Researcher: The target is a response regulator from an unclassified Pararhizobium, possibly just one domain of it.

Target sequence: MSALNTPATFQSVLVLEDNFLIALEAEYILTSLGVETVHIASTIDEAMVIVDQHGLDFALLDVQLGNDNSFAFAALLKERGIPFGFCSGYGDGVSAPAALGNVPKISKPFDQQSFANALESIRDGA

Starting binder: SRRERYRRVLKEIRRLLRDLAAALGPDYTPFGEKSSEDGDEYIDIYLRSRDGTQVLVNRMRIN

Folding the sequences together gives this model.
Amino acid sequence: MSALNTPATFQSVLVLEDNFLIALEAEYILTSLGVETVHIASTIDEAMVIVDQHGLDFALLDVQLGNDNSFAFAALLKERGIPFGFCSGYGDGVSAPAALGNVPKISKPFDQQSFANALESIRDGA
Amino acid sequence: SRRERYRRVLKEIRRLLRDLAAALGPDYTPFGEKSSEDGDEYIDIYLRSRDGTQVLVNRMRIN
């Protein structure tokens, strides 16, 4: 074993968020926490392309995507063994289906500590 | 660096939105779209009303 300390970090992460202001902030925070590559998708169709083309360590999913939600996509990620967490705004009023399990949630507006807590939760559950 | 550029851009965006919130009230929500032009990347910043109508209010380079 080398004496080099290599902390466990996520290398490749998906952010599904249709508001690029929010996606940019999420990318900034994730890279500050050591994530090597952040893929941003503004639609589920774009997110599916990313899932099919890249190995993902986890995904952060906005609950509301225009007139739809991300729950069906989250179920697909669960089937593929890709960990994920939800990001929701105040007063969304939408609860994740129980079949998705105990999934980390980040409230908007978010900050670096909220992301760090969510990443730590995902790593501990893996 | 990309991280430092994003930090600076995010600070400028927050200042803009604070000033606009004071002037415009709750009927508008800031919304960003990524765009590319001649190899440069931008965020286009809109104010979006509840019916989805939006008006471009700023554009910032992000790379």
């Amino acid at each position: 074993m080398s004496a080099l300390n290599t902390p466990a970090t996520f290398q490749s992460v998906l952010v599904l968020e249709d508001n690029f202001l929010i996606a940019l902030e999420a990318e900034y925070i994730l890279t500050s926490l050591g994530v090597e590559t952040v893929h941003i998708a503004s639609t589920i169709d774009e997110a599916m392309v990313i899932v099919d083309q890249h190995g993902l360590d986890f995904a952060l999913l906005d609950v509301q995507l225009g007139n739809d939600n991300s729950f069906a996509f989250a179920a697909l990620l669960k089937e593929r063994g890709i960990p994920f967490g939800f990001c929701s705004g105040y007063g969304d009023g939408v609860s994740a289906p129980a079949a998705l399990g105990n999934v980390p949630k980040i409230s908007k507006p978010f900050d670096q500590q909220s992301f760090a807590n969510a990443l730590e939760s995902i790593r501990d559950g893996a | 660096s990309r991280r430092e550029r994003y930090r600076r851009v995010l600070k400028e965006i927050r200042r803009l939105l604070r000033d606009l919130a004071a002037a415009l009230g709750p009927d508008y929500t800031p919304f960003g779209e990524k765009s590319s032009e001649d190899g440069d990347e931008y965020i286009d910043i809109y104010l979006r009303s509840r019916d989805g109508t939006q008006v471009l209010v700023n554009r910032m380079r992000i790379n």

Modeller: Every structure and binding effect discussed here is computed rather than measured.

Researcher: The first trial is G32Q/K34F, in the binder's first strand. G32 hydrogen-bonds through its backbone to target N19 and F20, and K34 lies against F20. Is the binder predicted to improve?

Modeller: It appears not; predicted binding worsens. The binder sits differently, with F34 against target L21, I22 and E25, and Q32 only grazing E25 and P109. The loss of the backbone bonds at position 32 may be the cost. The starting binder remains the working design.

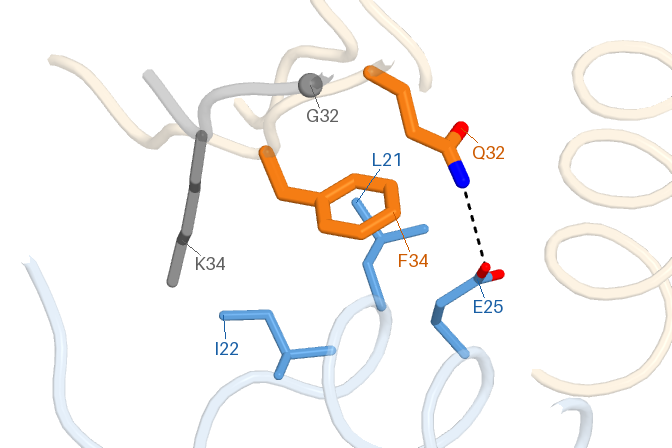
K34F and G32Q near target L21, I22 and E25, with the old binder laid onto the new pose; old side chains are gray, new ones orange and target residues blue. Throughout, dashed lines are the polar contacts of just the one model drawn; a bond that most other predictions lack is treated as absent in the text.

Researcher: Next is R2L/R3I/K34H. In the binder's helix, R2 forms a salt bridge with target E27 and R3 hydrogen-bonds to S32, while K34 touches F20. Does this variant retain less predicted affinity?

Modeller: Yes, far less, and it is set aside. No reliable placement emerges, so there are no new contacts to read. Leucine and isoleucine cannot make the arginines' polar bonds, though K34H may also contribute.

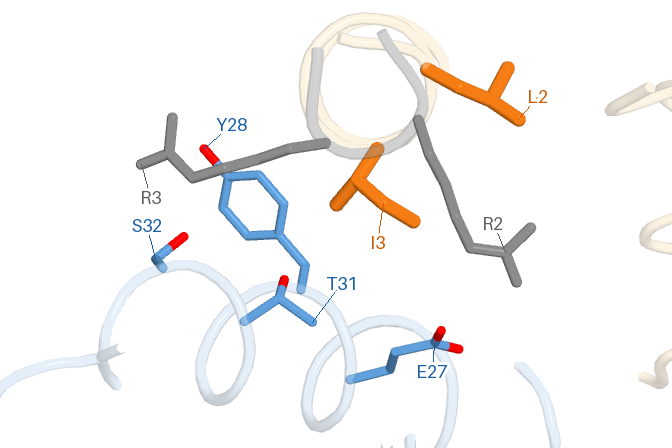
R3I and R2L laid onto the earlier pose, near target E27, Y28, T31 and S32.

Researcher: R3A/G32D replaces the arginine that meets target S32 and the glycine bonded to N19 and F20. Could it cost the binder some modelled grip?

Modeller: Yes, the modelled grip loosens sharply, and the binding position becomes uncertain. Glycine lets a backbone approach closely, so aspartate may crowd the target, but I cannot separate that from R3A. Neither is kept.

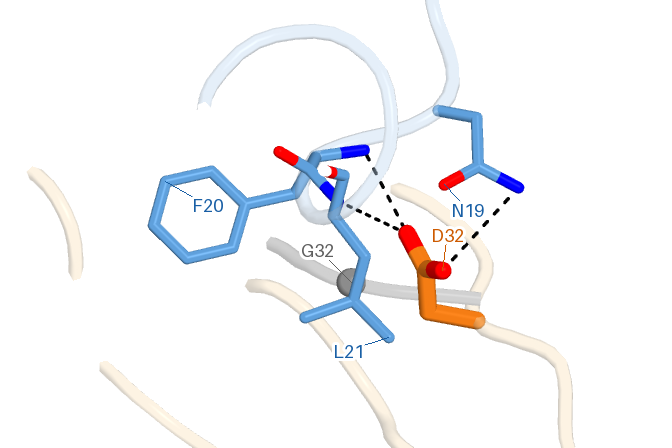
G32D beside target N19, F20 and L21.

Researcher: In K11E/K34R, the helix residue K11 has no lasting contact, and K34 rests on target F20. True or false: this variant is predicted to bind less tightly.

Modeller: False; it is predicted to bind more tightly and becomes the working design. R34 keeps F20 and adds a hydrogen bond to the backbone of target I40, while E11 stays out of contact. Binder Y6 also gains a hydrogen bond to target E27, and binder I43 reaches L24. Arginine's longer reach may help, although the two mutations arrive together.

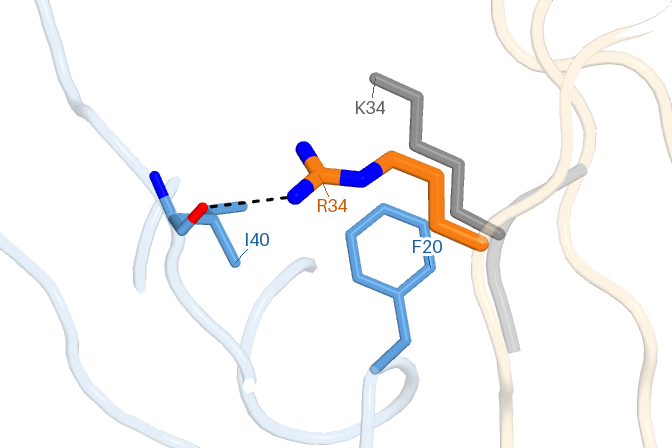
K34R with target F20 and I40.

Researcher: Now R3K/I13Q/I45V. R3 currently leans on target Y28, while I13 in the helix and I45 in the second strand both touch L21. Is predicted binding increased, decreased or unchanged?

Modeller: Greatly decreased, with no trustworthy model of the complex. Making one partner of L21 polar and shortening another plausibly weakens the hydrophobic contact, though R3K could matter too. The working design stands.

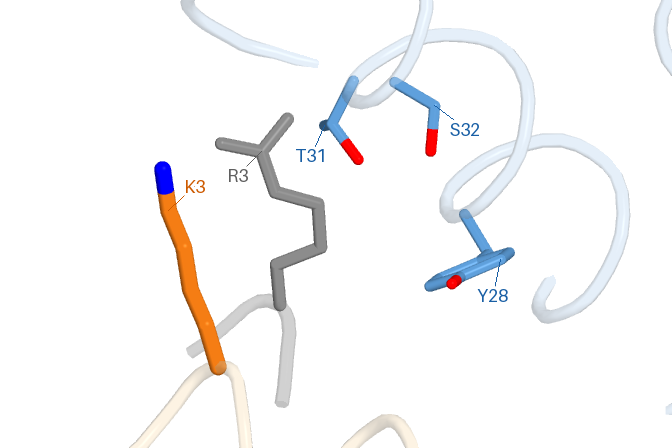
R3K laid onto the earlier pose, near target Y28, T31 and S32.

Researcher: F31 lies against target D18 and N19, and R34 touches F20 and bonds to the I40 backbone. Does F31Y/R34K improve the binder in the predictions?

Modeller: It appears not; predicted binding worsens, so both are dropped. Y31 keeps its neighbours and adds a hydrogen bond to the D18 backbone, while K34 keeps F20 but loses I40. Giving up the arginine may outweigh the new bond.

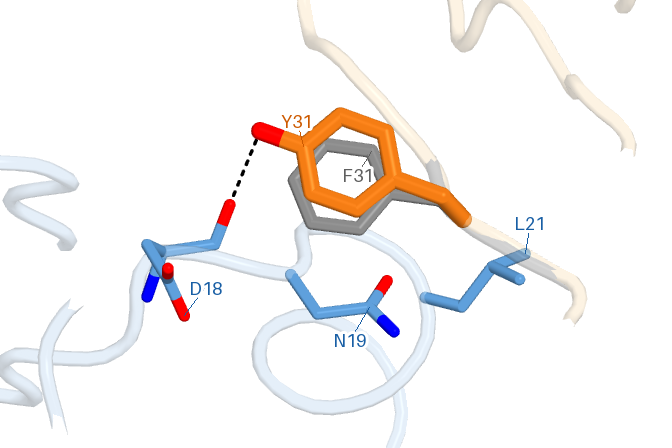
F31Y beside target D18, N19 and L21.

Researcher: G32H/R34W changes the glycine bonded to target N19 and F20 and the arginine that reaches F20 and I40. Is less affinity expected than for the working design?

Modeller: Yes, much less is expected, and the variant is discarded. It finds no dependable position on the target. Two bulky rings may keep the strand too far away for its backbone to bond.

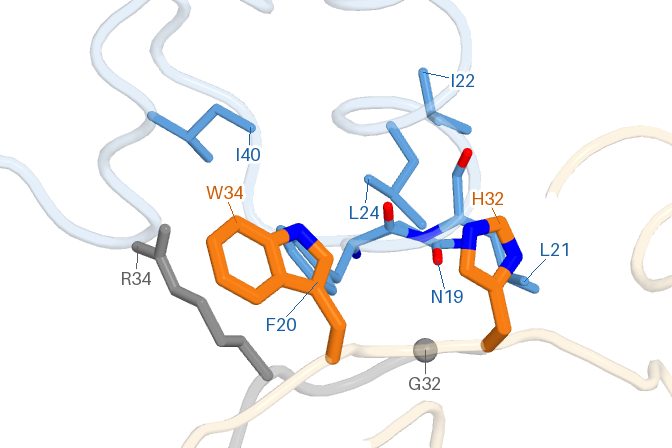
R34W and G32H laid onto the earlier pose, near target N19, F20, L21, I22, L24 and I40.

Researcher: Consider Y6R/I43V/I62L. Y6 touches target L24 and hydrogen-bonds to E27. I43, in the second strand, contacts F20, L21 and L24, and I62, near the binder's end, contacts F20 and L24. Could the modelled grip suffer?

Modeller: No, the modelled grip tightens, and all three enter the working design. R6 still touches L24 and now forms a salt bridge with E27. V43 keeps F20 and L24, and L62 keeps F20. Pairing opposite charges while preserving hydrophobic cover is a plausible explanation, but no mutation is isolated.

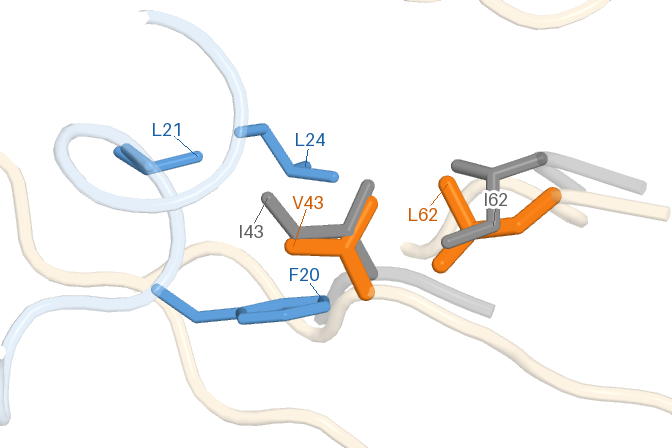
I43V and I62L with target F20, L21 and L24.

Researcher: Next, R3W/P30I. R3 now touches target Y28 and hydrogen-bonds to T31 and S32, and the backbone of P30, in the first strand, bonds to N19. True or false: predicted binding is weaker.

Modeller: True, it is predicted to be weaker, and neither is kept. W3 touches only T31, without the hydrogen bonds. I30 keeps the N19 bond and reaches L21, as does binder V43. The visible losses are at position 3, which suggests that tryptophan fits poorly there.

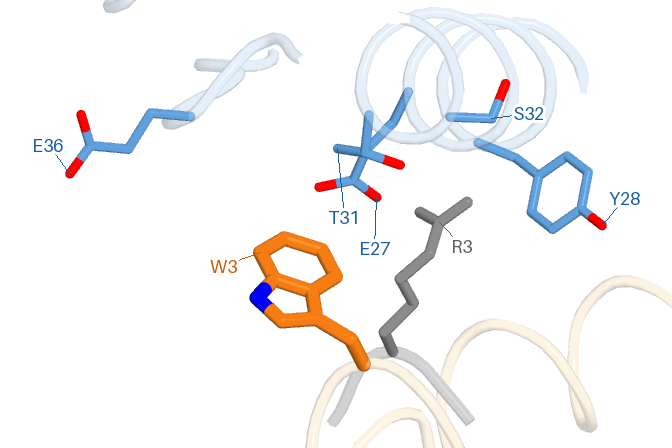
R3W near target E27, Y28, T31, S32 and E36.

Researcher: R6T/R14M replaces two helix arginines. R6 touches target L24 and pairs with E27, and R14 pairs with E25. How would you classify the predicted effect?

Modeller: Binding is predicted to fall steeply, so the working design stays. T6 touches Y28, and M14 lies against L21 and E25. Binder R18 takes over the E25 salt bridge, but R3 loses its bond to S32, I13 leaves L21, and V43 leaves L24. Losing the E27 pairing along with that packing probably costs more than R18 restores.

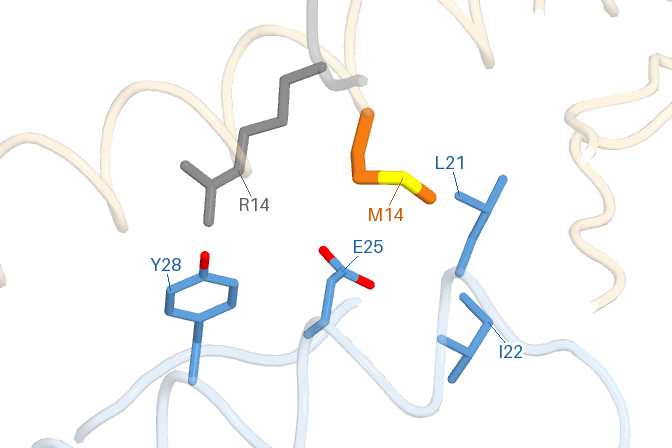
R14M near target L21, I22, E25 and Y28.

Researcher: R6A/F31M changes that same partner of target L24 and E27, plus the ring lying on D18 and N19. Is the modelled binder improved?

Modeller: It appears not; modelled binding is far worse, and both are dropped. A6 has no lasting contact, M31 keeps only N19, and R3 loses its bond to S32. Binder R2 picks up E27, apparently without compensating. Both variants that shorten R6 fare badly, hinting that its reach matters, though each carries another mutation.

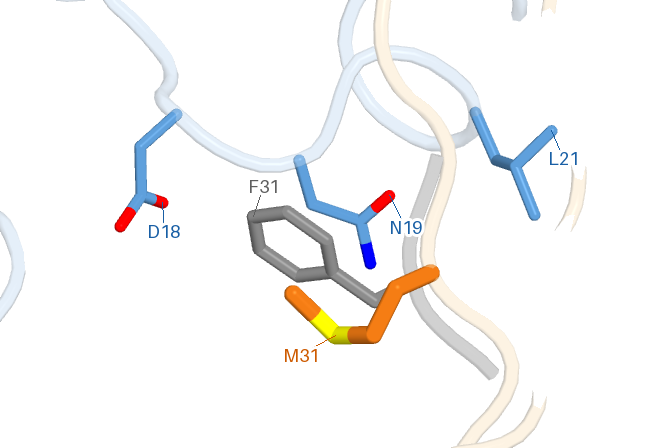
F31M beside target D18, N19 and L21.

Researcher: In R3N/R7Y/R34E, R3 contacts target Y28, T31 and S32, the helix residue R7 rests on Y28, and R34 now touches only F20. Does the variant retain less computed affinity?

Modeller: Yes, far less in the computation, which cannot place it reliably. Removing three positive charges and adding a negative one may be unfavorable against a face carrying D18, E25 and E27. The working design is unchanged.

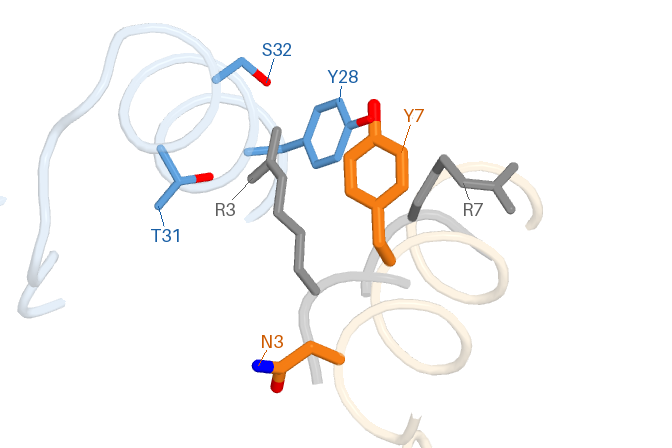
R3N and R7Y laid onto the earlier pose, near target Y28, T31 and S32.

Researcher: Then L10Q/G32N/R34P. L10 sits in the helix against target L24, E25 and Y28, G32 bonds to N19 and F20, and R34 touches F20. Could this loosen the predicted grip?

Modeller: Yes, the predicted grip loosens greatly, with no credible arrangement, and nothing is kept. Any of the three could be responsible: glutamine makes a hydrophobic contact polar, asparagine adds bulk at a close approach, and proline can disrupt a strand.

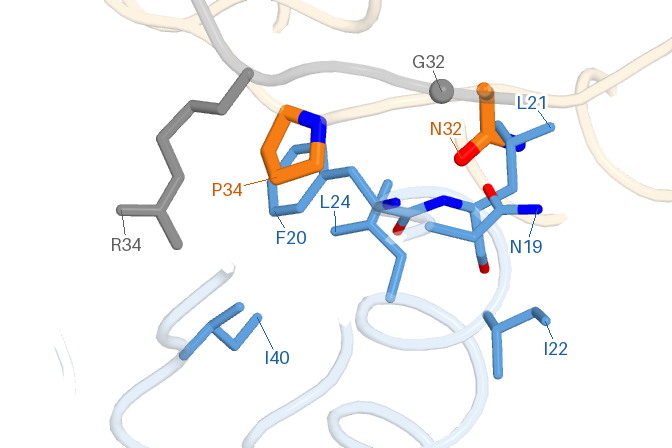
G32N and R34P laid onto the earlier pose, near target N19, F20, L21, I22, L24 and I40.

Researcher: R3K/L62E alters the arginine at target Y28, T31 and S32 and the leucine on F20. True or false: this variant is expected to bind less tightly.

Modeller: True, it is expected to bind much less tightly and is set aside. K3 only brushes T31 and S32. E62 still meets F20, but binder V43 loses L24. A charge against this hydrophobic patch is a likely penalty, though the lysine may share the blame.

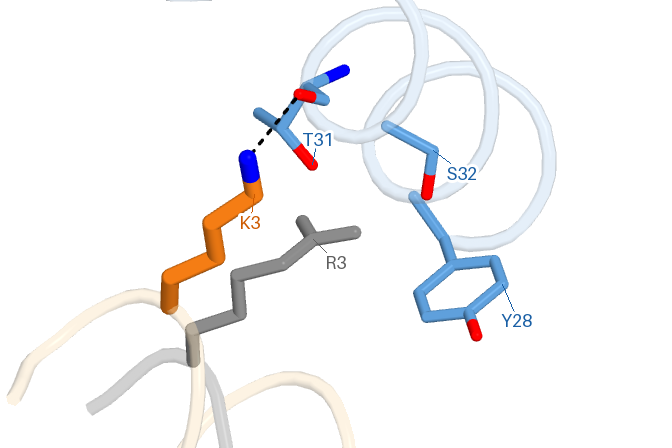
R3K near target Y28, T31 and S32.

Researcher: What about R3E/F31Y? R3 has those same contacts, and F31 lies on target D18 and N19. Is predicted binding increased, decreased or unchanged?

Modeller: Essentially unchanged, so the working design stays. E3 makes no lasting contact, and Y31 keeps N19. Binder R7 takes over the hydrogen bonds to T31 and S32, and E11 meets Y28, while L10 and R14 both lose target E25. So R3 appears dispensable when another residue covers for it, and earlier losses cannot simply be blamed on its removal.

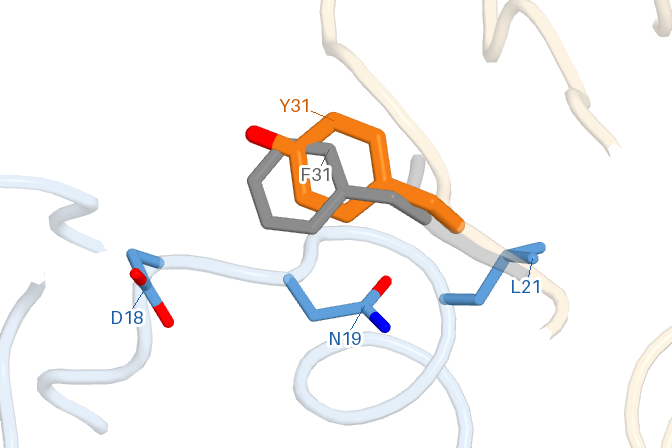
F31Y with target D18, N19 and L21.

Researcher: In L17M/P30L, the helix residue L17 just grazes target L21, and P30 bonds through its backbone to N19. Is an improvement predicted?

Modeller: It appears not; predicted binding is about the same, and neither is adopted. M17 has no persistent contact, and L30 keeps the N19 bond. Proline, isoleucine and leucine all make that bond, as suits an interaction of the backbone.

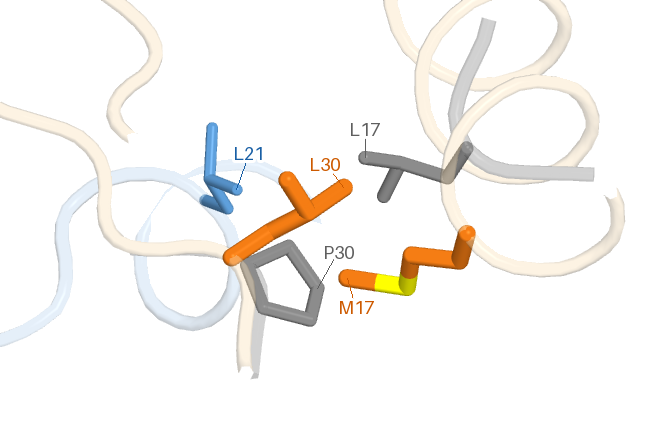
P30L and L17M near target L21.

Researcher: R14Y/E33D changes the arginine paired with target E25 and a strand residue that only skims F20. Does this variant retain less predicted affinity?

Modeller: No, it is predicted to hold more and becomes the working design. Y14 lies against target Y28 and I29, while D33 still only skims F20. Along the binder's helix, L10 trades E25 for E27, E11 meets Y28, I13 reaches L24, and R3 lets go of S32. The ring's hydrophobic contacts may more than repay its lost salt bridge, especially with binder R18 pairing with E25, though E33D is not tested alone.

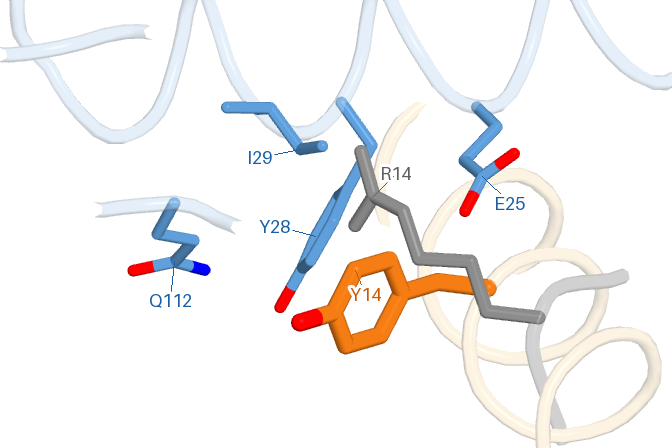
R14Y near target E25, Y28, I29 and Q112, with the old binder laid onto the new pose.

Researcher: Which design is best overall?

Modeller: That last one, carrying Y6R/K11E/R14Y/E33D/K34R/I43V/I62L. It is predicted to bind far better than the start, and its interface is modelled with confidence.

Final binder: SRRERRRRVLEEIYRLLRDLAAALGPDYTPFGDRSSEDGDEYVDIYLRSRDGTQVLVNRMRLN

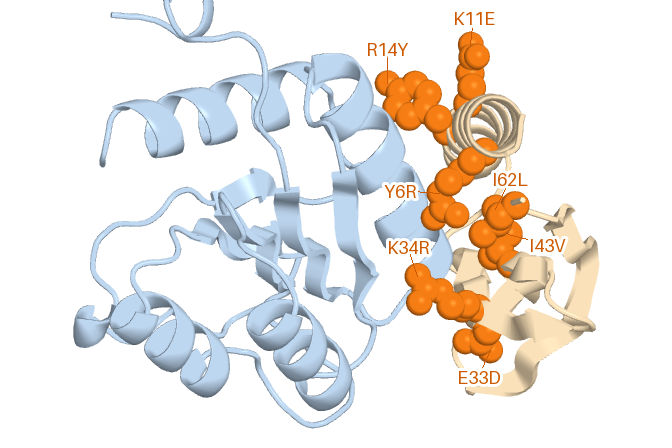
The whole final complex, with the target pale blue, the binder pale orange and side chains that differ from the start as orange spheres.

Researcher: What does this target want from a binder?

Modeller: The predictions favor a strand lying close to target N19 and F20, bonded through the backbone at binder positions 30 and 32, with a ring at 31 and arginine at 34. Position 30 accepts leucine, but every variant replacing G32 fares worse, albeit always alongside other mutations.

They also favor hydrophobic cover for target F20, L21 and L24, supplied by binder L10, I13, L17, V43, I45 and L62, and a tyrosine at 14 against Y28 and I29. Arginines serve the polar edges: binder R6 pairs with target E27, R7 bonds to T31 and S32, and R18 pairs with E25 and bonds to the F110 backbone.

As far as these combined mutations can show, the things to avoid are a side chain at 32, a short residue at 6, polar or charged replacements at 10, 13 and 62, and stripping several arginines at once.